# Designing a minibinder against RlpA

The target is the bacterial endolytic peptidoglycan transglycosylase RlpA.

Target sequence: MIKLTATLRTLLTASCLLAAAPLASAHSGSVTKTFEGAASWYGPGFHGRQTANGEIYDMNSLTAAHPSLPFGTRVRVTNEATNESAVVRINDRGPYAKGRIIDLSKGAAEDIGLLSSGVARVTVEVLSNA

Starting binder sequence: MAKTIELRGVKFILDPGSDLSPLELDVLRKASLEELKEAFRKYYIIMMNYDEDDGLVDVEVERTKDVLKVDIKDSFGNREREEIEL

Folding the sequences together gives this model.
């Protein structure tokens, strides 16, 4: 719910705006995009290696690999088993195995309860390209 | 190239962070449902890095005056959903 503040006096101006679920107020050209599939995480031993966008993989940062989303894209990954979510930034490429859609940093996997299972089904909501 | 949808000679990227242009919207409004299904299937195969004969990719398209909804499923258990305001 968006809270509108009436400024000043009175309402002789009836507000400008409204309502509702304004981020639900879609306009021509707007896009929503989600993926579902299996996620895993990098595994031990990758910390410190260079990622495909040229950064150094930091297992404690909230980052992920995706085969084709532009680098810098932010996504919200929700583990369907735990209902926990994390927002991660795409900075790497892969996975290229056919049944996996995203590989998470260790920190992101920990945040959504995926670390011990090693793999889980997730929903990935694209939030923005950088 | 590999990450774009191509439809009637127009190439574009579906990005929630930026709106589609009037030209891109016009193409989405005017293309047949079969053209839409095939364009999204080709895009998905490229995006997932599949070979042409990997698994079945099933594309469902629903278009109204106000919205285009695309739902893509493959035989590996993955799914993509797109919704575009027209």
């Amino acid at each position: 719910m968006i809270k509108l503040t009436a400024t000043l006096r009175t309402l002789l101006t009836a507000s400008c705006l409204l309502a509702a679920a304004p981020l639900a107020s879609a306009h021509s050209g707007s896009v929503t995009k989600t993926f579902e599939g299996a996620a895993s995480w990098y595994g031990p031993g990758f910390h410190g290696r260079q990622t495909a966008n040229g950064e150094i993989y930091d297992m404690n940062s909230l980052t992920a690999a995706h085969p084709s989303l532009p680098f810098g894209t932010r996504v919200r990954v929700t583990n369907e088993a735990t209902n926990e979510s994390a927002v991660v930034r795409i900075n790497d490429r892969g996975p290229y195995a056919k049944g996996r859609i995203i590989d998470l940093s260790k920190g992101a996997a920990e945040d959504i309860g995926l670390l011990s299972s090693g793999v889980a089904r997730v929903t990935v909501e694209v939030l923005s390209n950088a | 190239m590999a990450k774009t949808i191509e439809l009637r000679g127009v190439k574009f990227i579906l990005d929630p962070g930026s709106d589609l242009s009037p030209l891109e919207l016009d193409v989405l409004r005017k293309a047949s449902l079969e053209e839409l299904k095939e364009a999204f299937r080709k895009y998905y195969i490229i995006m997932m890095n599949y070979d042409e004969d990997d698994g079945l990719v099933d594309v469902e398209v629903e278009r109204t005056k106000d919205v285009l909804k695309v739902d893509i499923k493959d035989s590996f258990g993955n799914r993509e959903r797109e919704e575009i305001e027209l």

All structures, and every gain, loss or retention of binding, are computed rather than measured.

## R81Y and L86P

What happens with R81Y in the binder's fifth strand and L86P at its C-terminus?

Prediction: Computed binding drops sharply, so the starting design remains the baseline. Tyr81 keeps the backbone hydrogen bond to target Thr34 but lacks arginine's salt bridge to target Glu36. Pro86 loses the backbone bond to target Ser28, perhaps because its ring constrains the chain.

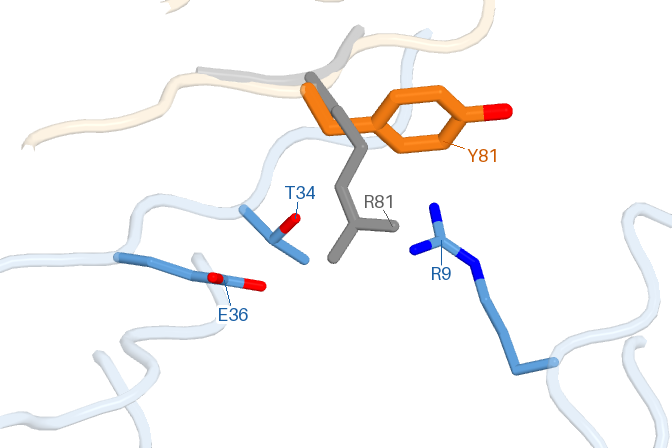
R81Y near target Thr34 and Glu36, with the old side chain gray, the new one orange and target residues blue. Dashes in these pictures mark polar contacts in a single prediction; some don't hold up in repeat predictions, and the text doesn't count them.

## E82I and E85N

How does the binder fare when E82I and E85N remove negative charges from that strand?

Prediction: It is expected to bind more tightly and becomes the baseline. Ile82 still lies against target Lys33, without the salt bridge. Asn85 retains backbone pairing with target Gly29 and Ser30, and its amide adds a hydrogen bond to Ser30. Either substitution could be responsible.

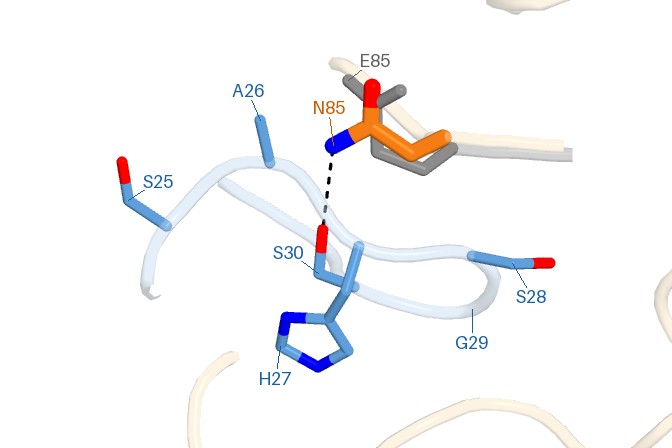
E85N beside target Ala26, Gly29 and Ser30.

## N49S and L86A

What follows from shortening binder loop residues with N49S and L86A?

Prediction: The pair greatly destabilizes the modelled complex. Ser49 still meets target Tyr96, but Ala86 loses the backbone bond to target Ser28, and binder Asp19 lets go of target His27 and Gly29. Leucine's bulk may help hold this region in position.

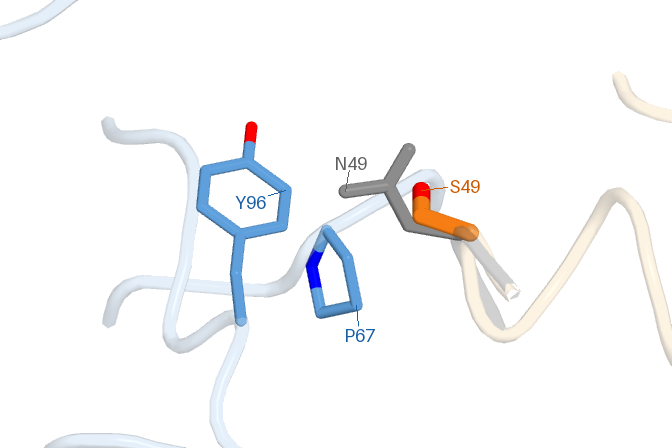
N49S near target Pro67 and Tyr96.

## L20Q and M47Y

What do L20Q, in a binder loop, and M47Y, in its second helix, do together?

Prediction: Computed binding goes far down. Gln20 preserves leucine's contacts with target Gly29 and Val31. Tyr47 stays against target Phe35 and shifts from Leu69 toward His66 and Ser68, while binder Asn49 leaves target Tyr96. These modest rearrangements do not explain so large a loss.

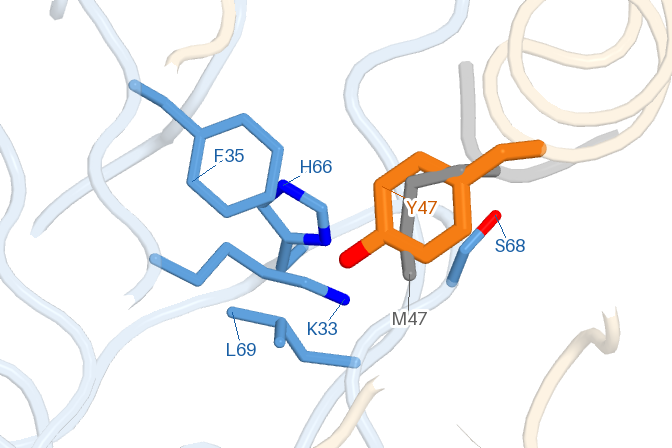
M47Y among target Phe35, His66, Ser68 and Leu69.

## E83Y and N85T

How do the strand substitutions E83Y and N85T compare with the baseline?

Prediction: Computed binding is about the same, and the baseline stays. Tyr83 pairs with target Thr32 through the backbone, as glutamate does. Thr85 preserves the hydrogen bonds to target Gly29 and Ser30, suggesting that its hydroxyl can stand in for asparagine's amide.

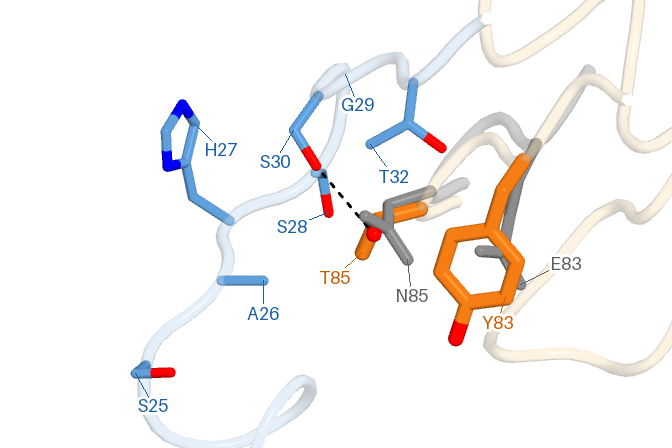
N85T and E83Y along target Gly29, Ser30 and Thr32.

## I84H and N85T

What if N85T comes with its strand neighbour I84H instead?

Prediction: This mutant is expected to bind more weakly. His84 still touches target Val31, but binder Leu20 no longer does, and Thr85 retains only backbone pairing with target Ser30. Since the previous mutant tolerates N85T, the likelier cause is polar histidine replacing isoleucine beside a nonpolar valine.

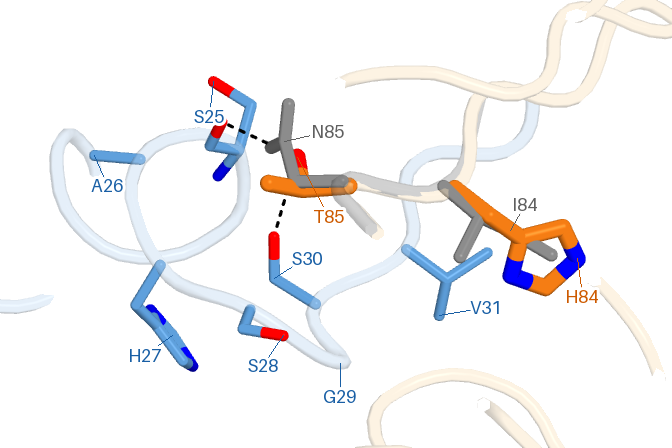
N85T and I84H near target Ser30 and Val31.

## L25A and Y50E

What is the effect of L25A in the binder's first helix with Y50E in a loop?

Prediction: Computed binding goes down. Ala25 loses leucine's contact with target Ser28 and Gly29. Glu50, despite its complementary charge, does not replace tyrosine's packing against target Lys98. Lost surface contact at either site could account for the decline.

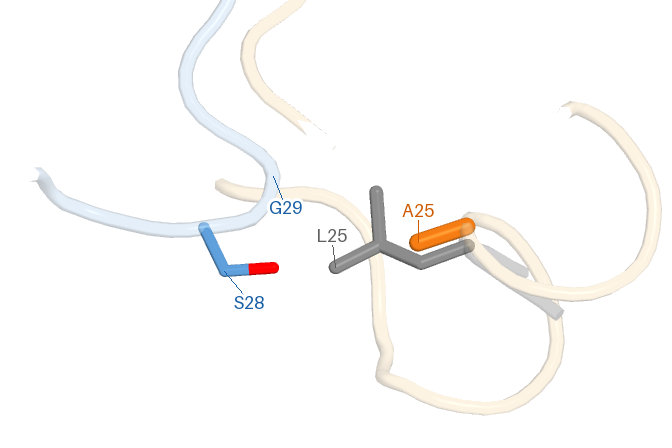
L25A beside target Ser28 and Gly29.

## M47E and N85E

How does the complex respond to glutamates in the binder's helix and strand, M47E and N85E?

Prediction: They are expected to destabilize it. Glu47 gives up methionine's contacts with target Phe35, Ser68 and Leu69, a largely nonpolar patch that probably disfavors charge. Glu85 keeps its backbone pairing but loses the side-chain bond to target Ser30.

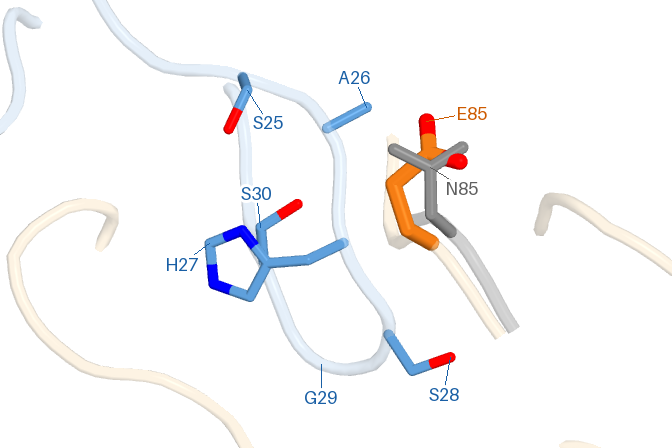
N85E near target Ala26, His27 and Ser30.

## D15A and D19N

What comes of neutralizing binder loop aspartates with D15A and D19N?

Prediction: Modelled binding weakens. Ala15 cannot make aspartate's hydrogen bond to the backbone of target Asn129 and only grazes target Val31. Asn19 still bonds to target His27 but loses touch with Gly29. The two effects cannot be separated here.

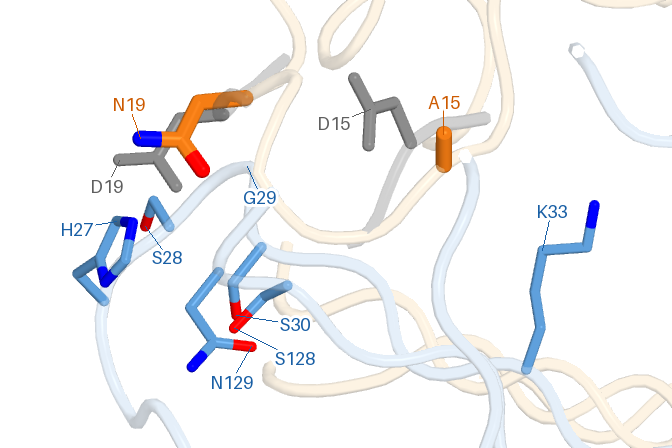
D19N and D15A with target His27, Gly29 and Asn129.

## M47R and I84T

What results from M47R in the binder's helix and I84T in its strand?

Prediction: The mutant is predicted to bind more weakly. Arg47 only brushes target Phe35 and Ser68, where methionine makes steady contact, and Thr84 loses isoleucine's firm contact with target Val31. Both sites seem to prefer nonpolar side chains.

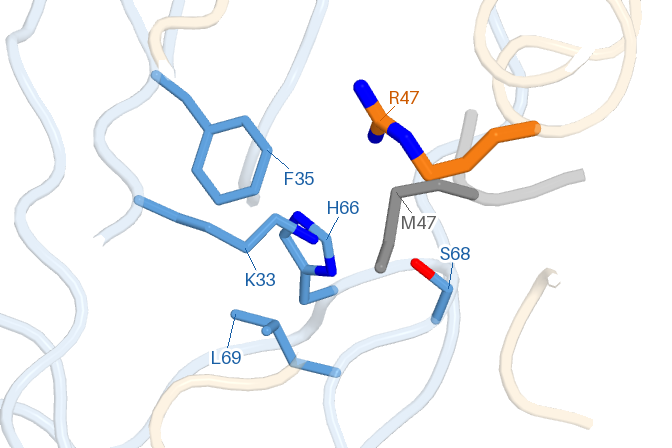
M47R near target Phe35, Ser68 and Leu69.

## L14Y and I46T

How do L14Y in a binder loop and I46T in the second helix affect binding?

Prediction: Computed binding falls. Tyr14 spreads across target Val31, Lys33, Leu69 and Val126 but loses the backbone bond to Lys33. Thr46 loses a faint contact with target Ser68. The cause is unclear, but broader packing does not guarantee improvement.

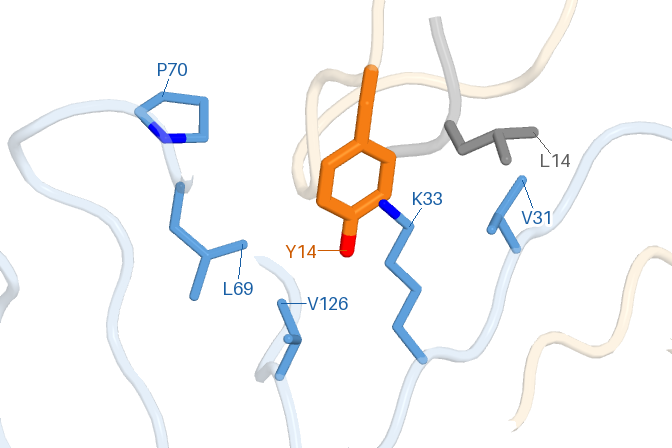
L14Y among target Val31, Lys33, Leu69 and Val126.

## E80L and R81L

What happens when E80L and R81L put adjacent leucines in the binder's fifth strand?

Prediction: Computed binding goes up, and this mutant becomes the baseline. Leu80 rests against target Phe35, as glutamate does, and plausibly suits the aromatic ring better. Leu81 keeps backbone pairing with target Thr34 while giving up the salt bridge to target Glu36.

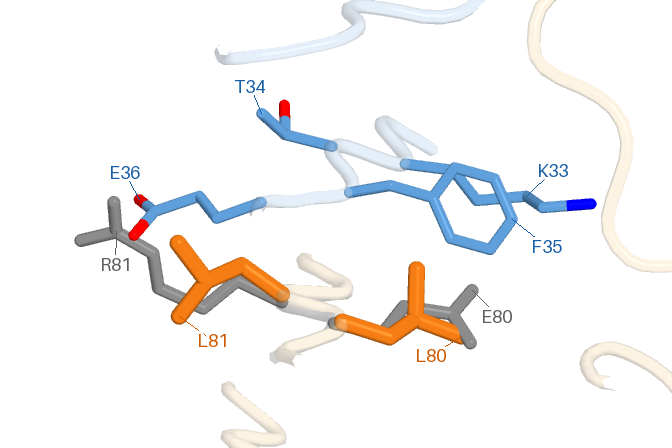
R81L and E80L beside target Thr34, Phe35 and Glu36.

## N78S and R79N

What do the shorter side chains of N78S and R79N do early in that strand?

Prediction: Modelled binding holds steady, and neither is kept. Ser78 hydrogen-bonds to the target backbone at Gly99 instead of Lys98 and leaves target Ile101. Asn79 replaces the salt bridge to target Glu36 with hydrogen bonds, which may compensate.

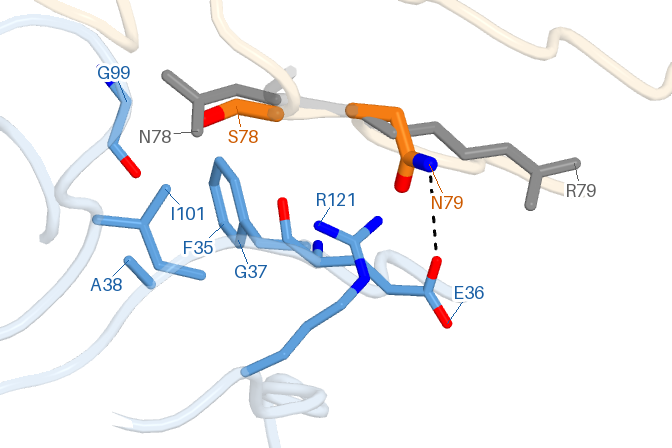
R79N and N78S near target Glu36, Gly99 and Ile101.

## L81K and N85E

Does returning charge to the strand with L81K and N85E matter?

Prediction: Computed binding hardly moves, so the baseline stands. Lys81 restores a salt bridge to target Glu36, while Glu85 loses the side-chain bond to target Ser30. These effects may cancel, or both may be small.

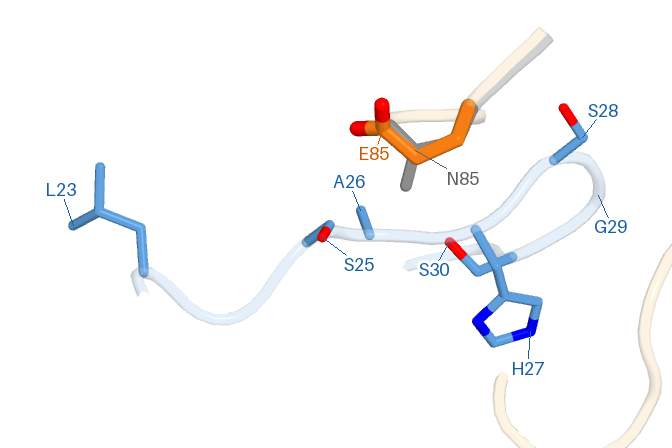
N85E alongside target Ala26, His27 and Ser30.

## L81R and E83L

What about restoring the strand's arginine with L81R, together with E83L?

Prediction: The mutant is expected to bind about as tightly and is not adopted. Arg81 regains the salt bridge to target Glu36, and Leu83 maintains backbone pairing with target Thr32. This tolerance at binder position 81 suggests, without isolating it, that Leu80 drives the earlier gain.

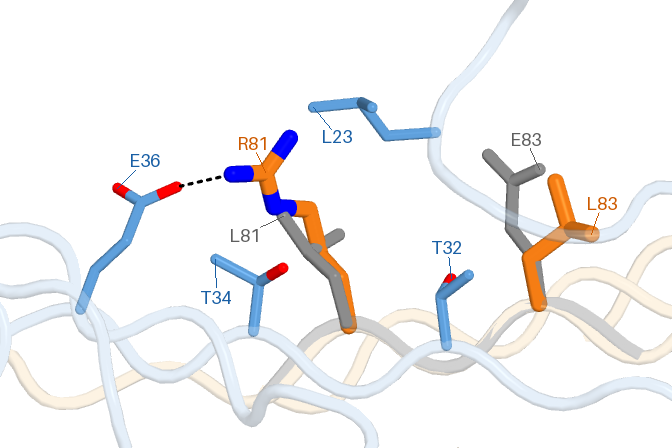
L81R and E83L near target Thr32, Thr34 and Glu36.

## N78D and N85T

How do N78D and N85T, toward opposite ends of the strand, fare?

Prediction: The complex's computed stability is essentially unchanged, and the baseline stays. Asp78 moves its hydrogen bond from the backbone of target Lys98 to Gly99 and stays against Ile101. Thr85 preserves the bond to target Ser30. Small polar residues appear largely interchangeable at these sites.

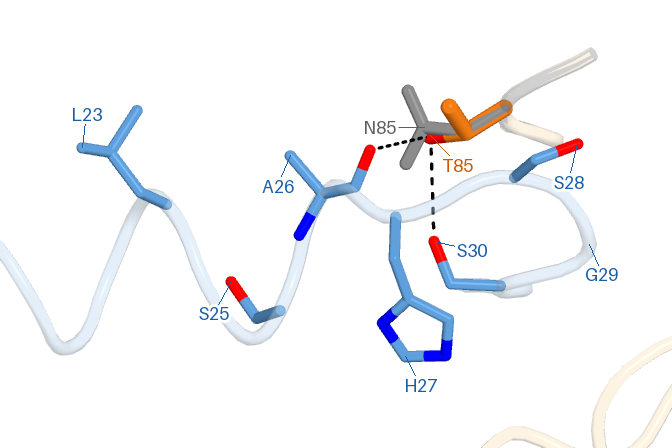
N85T beside target Ala26, His27, Ser28 and Ser30.

## D19W and L20N

What is the effect of the neighbouring binder loop substitutions D19W and L20N?

Prediction: They destabilize the modelled complex. Trp19 loses aspartate's hydrogen bond to target His27 and only skims Ser28. Asn20 bonds to the backbone of target Gly29 but forfeits leucine's backbone pairing there and its packing against Gly29 and Val31. The loop probably fits less closely.

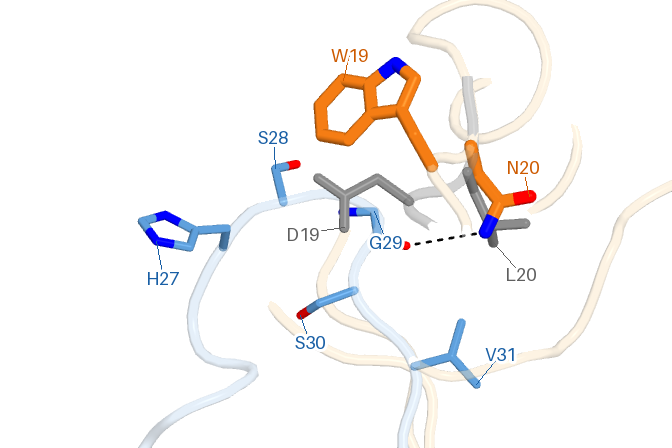
D19W and L20N near target His27, Ser28, Gly29 and Val31.

## The design with E80L, R81L, E82I and E85N

The best design carries these four substitutions. It is predicted to bind far more tightly than the start, with a confidently modelled interface.

Final binder sequence: MAKTIELRGVKFILDPGSDLSPLELDVLRKASLEELKEAFRKYYIIMMNYDEDDGLVDVEVERTKDVLKVDIKDSFGNRLLIEINL

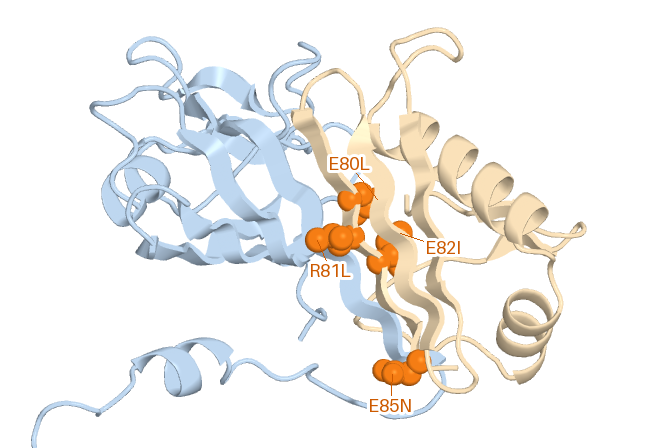
The final complex, with the target pale blue, the binder pale orange and side chains that differ from the start as orange spheres.

## What RlpA wants from a binder

The predictions favor a strand whose backbone, at binder positions 79, 81, 83 and 85, pairs with the target between Gly29 and Glu36. These positions accept varied side chains, and individual salt bridges to Glu36 appear dispensable. Between them, the best design is nonpolar: Leu80 meets target Phe35 and Ile84 meets target Val31, though Ile82 ends without a steady contact. Small polar residues suit binder positions 78 and 85.

Around the strand, the predictions favor keeping binder Met47 against target Phe35, Asp19 bonded to target His27, Tyr50 against target Lys98, and the binder's leucines at 14, 20, 25 and 86. Because substitutions come in pairs, these preferences are inferences. The predictions disfavor designs with charge or tyrosine at binder position 47, polar residues at 20 or 84, or proline or alanine at 86.